Shaping a minibinder against a DUF3368 domain-containing protein

A lone glutamate projects from a helix beside a patch of nonpolar side chains and glycines, with arginines around the rim. This site belongs to the target, a DUF3368 domain-containing protein from Terriglobia.

Target sequence: MIAVADTSPISYLVVIREIDLLPKLFAQVVVPRAVIAELLHEDAPEAVRGWASKLPPWISAQDNPVGLTVGMEKLQAGEQAAILLAESIAADMILIDEKSARRVASDRGLRVTGTLGVLGEAAARGLVELAPAIDRLRKTNFRYSPALLKAALDRYGHR

Starting minibinder, 65 residues: SREERIREHQAELDSLLEAMRENERDYLENYLGDPQGLEDYETIQEYLQPLVIFHEIMIEKLEAQ

Structure prediction before any mutation:
């Protein structure tokens, strides 16, 4: 299974120390250079910049694709690049957290997951304890709906 | 074994599809006409659908081996 990752899922997984879940769930993780630039930005958490400065070998960094950005003008550069890259390589999934970006990706025929989806799937496989991971995520600025958090914990918090 | 992995993915897929049906039932029974209830319903479906797709892809790839 090939996934393209946006900045936000990578950043949150690094901060909560669960980034190594990605190579356990996906055979290939592909990241456009625009996303790498965002992870290295001076405003990113130090842990994220440190991780991005020495990418693990299971990350496939690729050039930003050329493509039509109509309907994506309000999305961040990393989100645009991730959507175009996922289309260009026919990725099985795209990892995006931001609601507008997820809807744009879905409308373009991409199969979308995010930080909570990665944690939920990993918990289903016994790779992570979901409740402690979510407790670490709640200490960040991660935006979540109470309903989404409850659904994730109800399904996987007891496994 | 390949067959055990297929069974494990299929069991999770079935459980996820039931969760999606339960979420829809809960919305229709308790929150119809409530804008917040609609948003919560759609958010939960958007979370569950990728998990369904993940297991569908895994089964498909294992069966093609």
């Amino acid at each position: 299974m090939i996934a393209v990752a946006d900045t936000s899922p990578i950043s949150y997984l690094v901060v909560i120390r669960e980034i190594d879940l990605l190579p356990k769930l996906f055979a290939q993780v592909v990241v456009p250079r625009a996303v790498i630039a965002e992870l290295l930005h001076e405003d990113a958490p130090e842990a994220v910049r440190g991780w991005a400065s020495k990418l693990p070998p299971w990350i496939s960094a690729q050039d930003n694709p050329v493509g039509l950005t109509v309907g994506m003008e309000k999305l961040q550069a990393g989100e645009q690049a991730a959507i175009l890259l996922a289309e260009s390589i026919a990725a099985d999934m795209i990892l995006i957290d931001e609601k507008s970006a997820r809807r744009v990706a879905s409308d373009r025929g991409l199969r979308v997951t995010g930080t909570l989806g990665v944690l939920g799937e990993a918990a289903a496989r016994g790779l992570v304890e979901l409740a402690p991971a979510i407790d670490r995520l709640r200490k960040t600025n991660f935006r979540y709906s109470p309903a989404l958090l409850k659904a994730a914990l109800d399904r996987y918090g007891h496994r | 074994s390949r067959e055990e992995r297929i069974r494990e993915h299929q069991a999770e897929l079935d459980s996820l599809l039931e969760a999606m049906r339960e979420n829809e039932r809960d919305y229709l029974e308790n929150y119809l006409g409530d804008p917040q209830g609609l948003e919560d319903y759609e958010t939960i479906q958007e979370y569950l659908q990728p998990l369904v797709i993940f297991h569908e892809i895994m089964i498909e790839k294992l069966e093609a081996q």

The binder's second helix lies across the site, with H55 hydrogen-bonded to that glutamate, target E121. Its first helix meets the edge near target R155. All structures and outcomes here come from computation, not from an assay.

Step 1. P50D is predicted to improve affinity greatly over the start. The proline, in the second helix, rests against target V112 and T113. Aspartate forms a salt bridge with target R102 and backbone hydrogen bonds with target T113 and G114. The carboxylate appears well matched to this polar spot, and removing a proline may also help the helix. This variant becomes the running best.

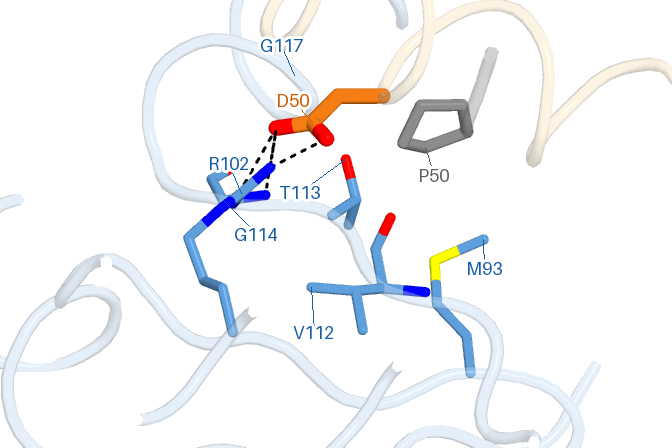
P50D near target R102, T113 and G114, with the old side chain gray, the new one orange and target residues blue. The close-ups each come from a single predicted structure, whose polar contacts are dashed; only those that persist from model to model count as bonds in the text.

Step 2. F54V in the binder is expected to lower affinity sharply. One turn along the helix, the phenylalanine lies among target F26, M93, T113, V118 and E121, whereas valine reaches only E121. This short, beta-branched side chain probably leaves the largely nonpolar pocket unfilled. F54 stays.

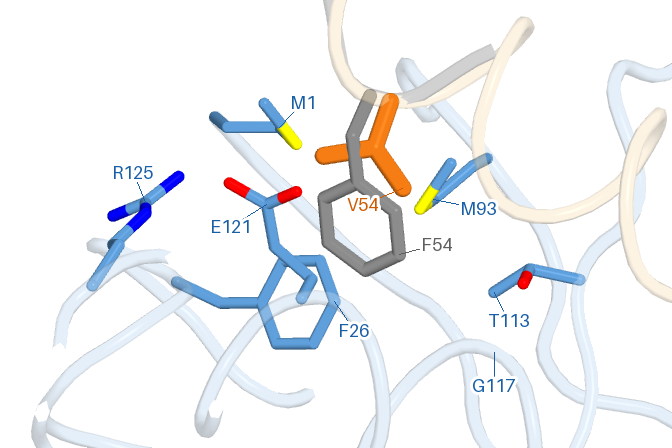
F54V with target F26, M93, T113 and E121.

Step 3. Variant L16I is classed as preserving predicted affinity. Leucine and isoleucine both lean on target R155 from the first helix, so branching seems to matter little here. The running best keeps L16.

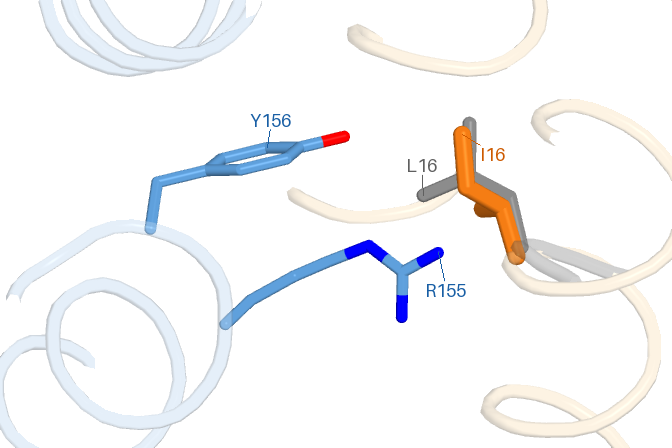
L16I beside target R155 and Y156.

Step 4. With L48V and F54W together, predicted affinity worsens. Tryptophan retains the phenylalanine's contacts and adds target M1 and L25, while valine loses a marginal contact with target R155. Elsewhere, the losses include the hydrogen bond from binder D40 to target S145. The larger ring may shift the helix, or valine may weaken it, but the effects cannot be separated. Neither replacement is kept.

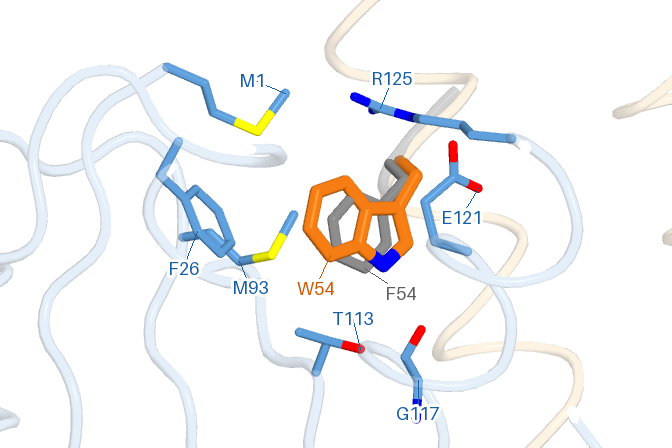
F54W among target M1, F26, M93 and E121.

Step 5. T43M is expected to raise affinity. Threonine, earlier in the second helix, meets only target L148, while methionine also reaches target Y144. A longer, flexible, nonpolar side chain plausibly covers this patch better. M43 joins the running best.

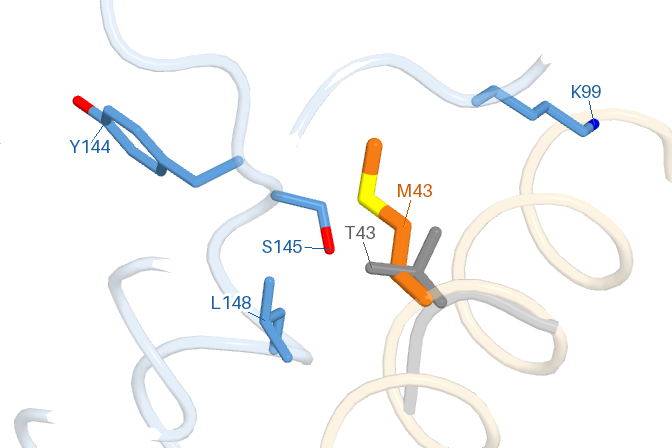
T43M with target Y144, S145 and L148.

Step 6. The variant with E12Q and D40Q is modelled as affinity-lowering. At binder position 12, glutamine gives up a salt bridge to target R155 and a hydrogen bond to target Y156. At position 40, it stays against target A147 but loses the hydrogen bond to target S145. Either carboxylate, or both, could matter, and both are retained.

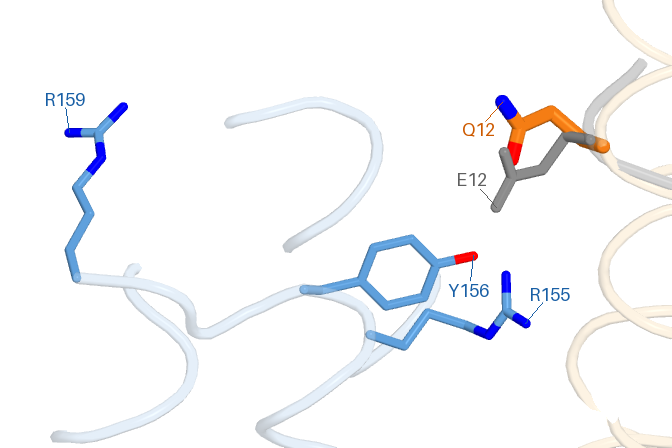
E12Q near target R155, Y156 and R159.

Step 7. With K61R, predicted affinity is maintained. Near the end of the second helix, either side chain forms a salt bridge with target D92, as suits an exchange that conserves positive charge. The running best keeps K61.

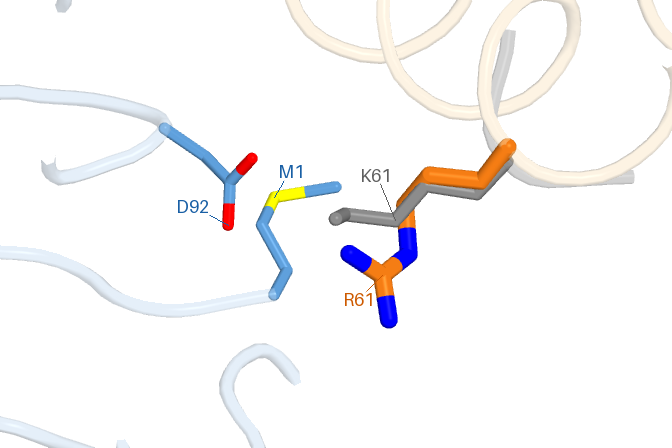
K61R beside target M1 and D92.

Step 8. Y47F and F54L together are expected to leave affinity about the same. Binder F47 keeps most of the tyrosine's contacts, trading target G120 for Y156. Binder L54 loses target M1, F26 and T113 but still meets M93 and E121. Leucine reaches target M93 where valine does not, which may explain why it is tolerated. The pair is not carried forward.

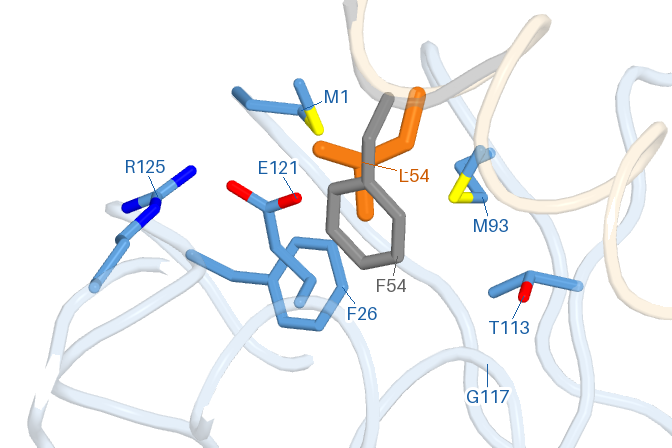
F54L with target F26, M93, T113 and E121.

Step 9. Variant Y47F alone is modelled as affinity-preserving. The ring still lies against target L116, G117, L148 and A152, so the hydroxyl appears dispensable. This also suggests that F54L is roughly neutral in step 8, with no gain at position 47 masking a loss. Y47 stays.

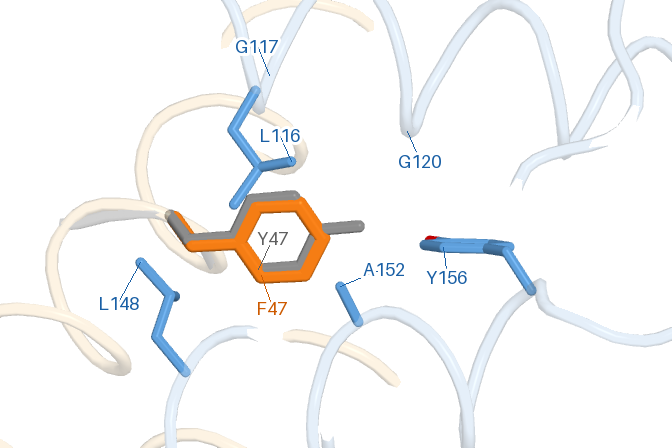
Y47F among target L116, G117, L148, A152 and Y156.

Step 10. With D50T, predicted affinity falls steeply. Threonine still touches target T113 but loses the salt bridge to R102 and the hydrogen bonds with the target loop. Since no proline is restored, the loss suggests that the gain in step 1 owes much to the aspartate's own interactions. D50 is retained.

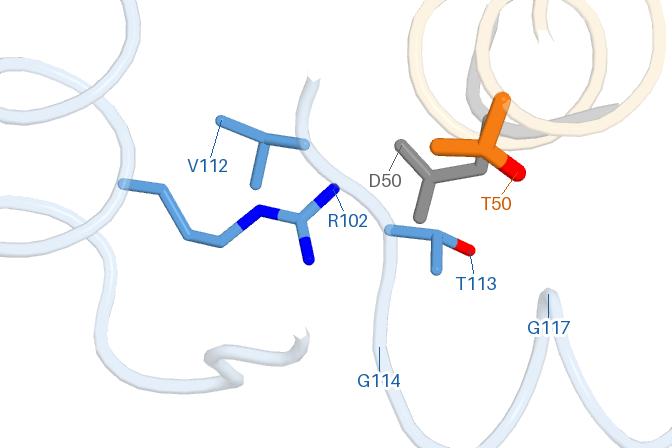
D50T near target R102, T113 and G114.

Step 11. S15W and M43G together are expected to lower affinity. In the first helix, tryptophan replaces a hydrogen bond to target R155 with simple packing. Glycine loses target Y144, only grazes L148 and may loosen the binder's helix. That fits step 5, although the tryptophan could share the cost. The running best is unchanged.

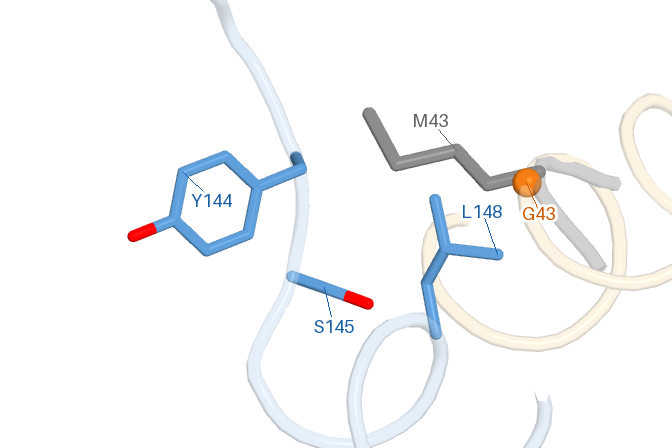
M43G with target Y144, S145 and L148.

Step 12. The variant with I53N and M58Y is predicted to be affinity-enhancing. Both positions lie in the second helix. Asparagine keeps the contact with target R111 and adds a hydrogen bond to the backbone of target V112. Tyrosine keeps target M1 and also lies against target E121, forming a hydrogen bond with it. Either new polar interaction could contribute, and both replacements enter the running best.

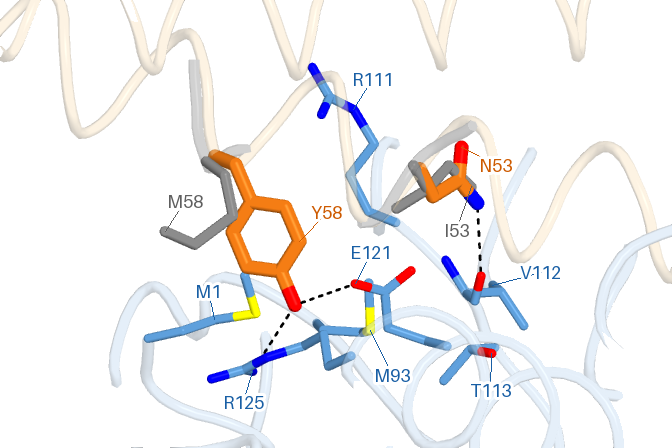
I53N and M58Y with target M1, R111, V112 and E121.

Step 13. With Y58I, predicted affinity holds. Isoleucine touches target M1, as the earlier methionine does, but gives up the tyrosine's interactions with target E121. That hydrogen bond thus seems unnecessary, which points to binder N53 as the likelier source of the gain in step 12, although I53N is not tested alone. Y58 stays.

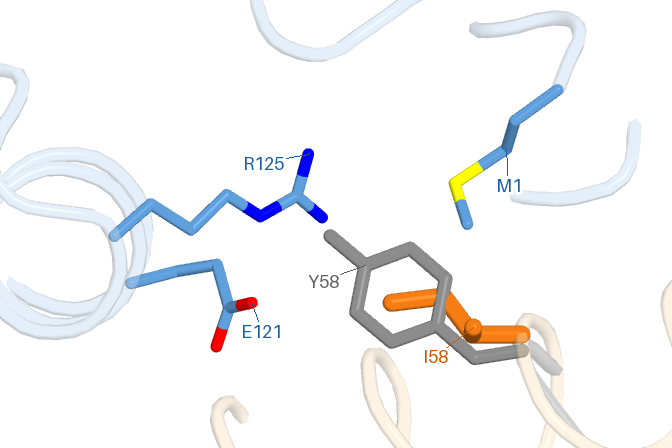
Y58I beside target M1, E121 and R125.

Step 14. L51I is expected to leave affinity intact. In the middle of the second helix, isoleucine keeps target G120 and exchanges target E121 for Y156. One packing contact apparently substitutes for another. The running best keeps L51.

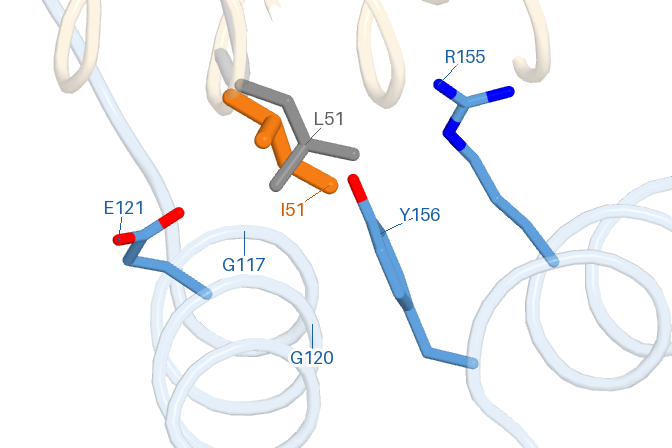
L51I near target G120, E121 and Y156.

Step 15. Variant L48W is classed as preserving predicted affinity. Leucine only brushes target R155, whereas tryptophan rests against both A151 and R155. The added contact brings no clear gain, and the contacts alone do not explain why. L48 stays.

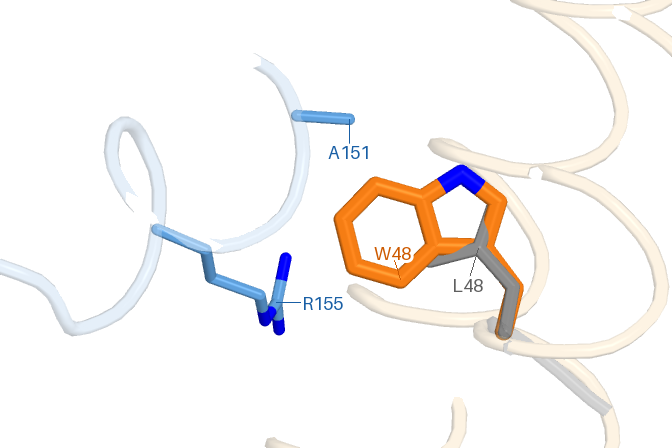
L48W with target A151 and R155.

Step 16. With K61T, predicted affinity is maintained. Threonine loses the salt bridge to target D92 and makes no lasting contact of its own. An ion pair at the edge of the interface, probably exposed to water, may be worth little. The replacement is not kept.

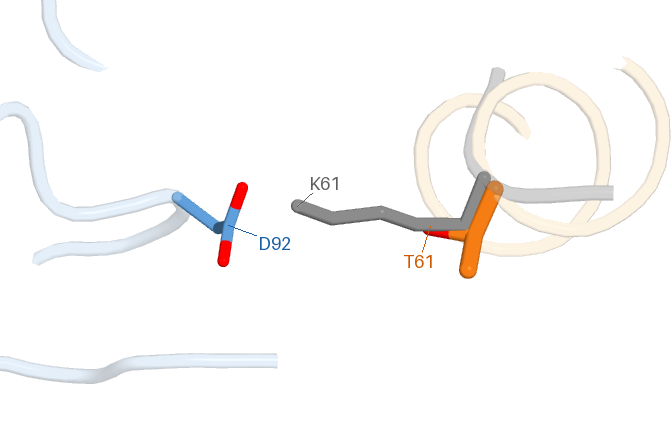
K61T beside target D92.

The best design in the series is that of step 12. It carries T43M, P50D, I53N and M58Y, has a confidently modelled interface, and is predicted to bind far better than the start.

Final sequence: SREERIREHQAELDSLLEAMRENERDYLENYLGDPQGLEDYEMIQEYLQDLVNFHEIYIEKLEAQ

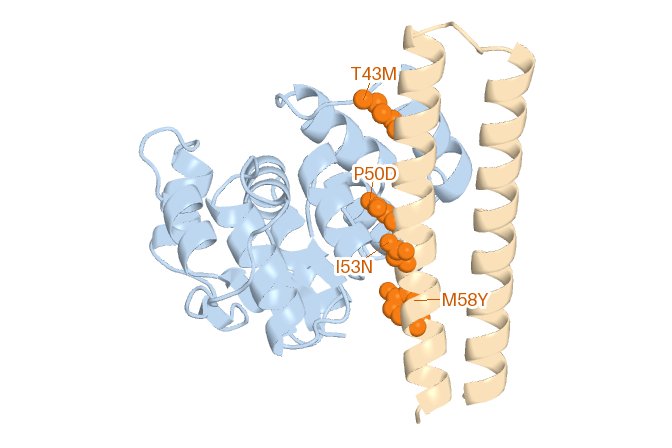
The whole final complex, with the target pale blue, the binder pale orange and the side chains that differ from the start as orange spheres.

Against this target, the predictions favor a helix that combines nonpolar packing with polar contacts to a target loop. The clearest preference is for aspartate at binder position 50, which engages target R102 and the backbone at G114. Asparagine at 53 probably extends this bonding to the backbone of target V112. Methionine is favored over threonine at 43, against target Y144 and L148. Position 54 calls for a hydrophobic side chain long enough to reach target M93, such as phenylalanine or leucine, and either tyrosine or phenylalanine serves at 47.

The predictions leave more freedom at binder positions 16, 48, 51, 58 and 61, where the single replacements tried change little. They strongly disfavor proline or threonine at 50 and valine at 54. They also disfavor, though only as pairs, L48V with F54W, S15W with M43G, and the loss of the negative charges at 12 and 40.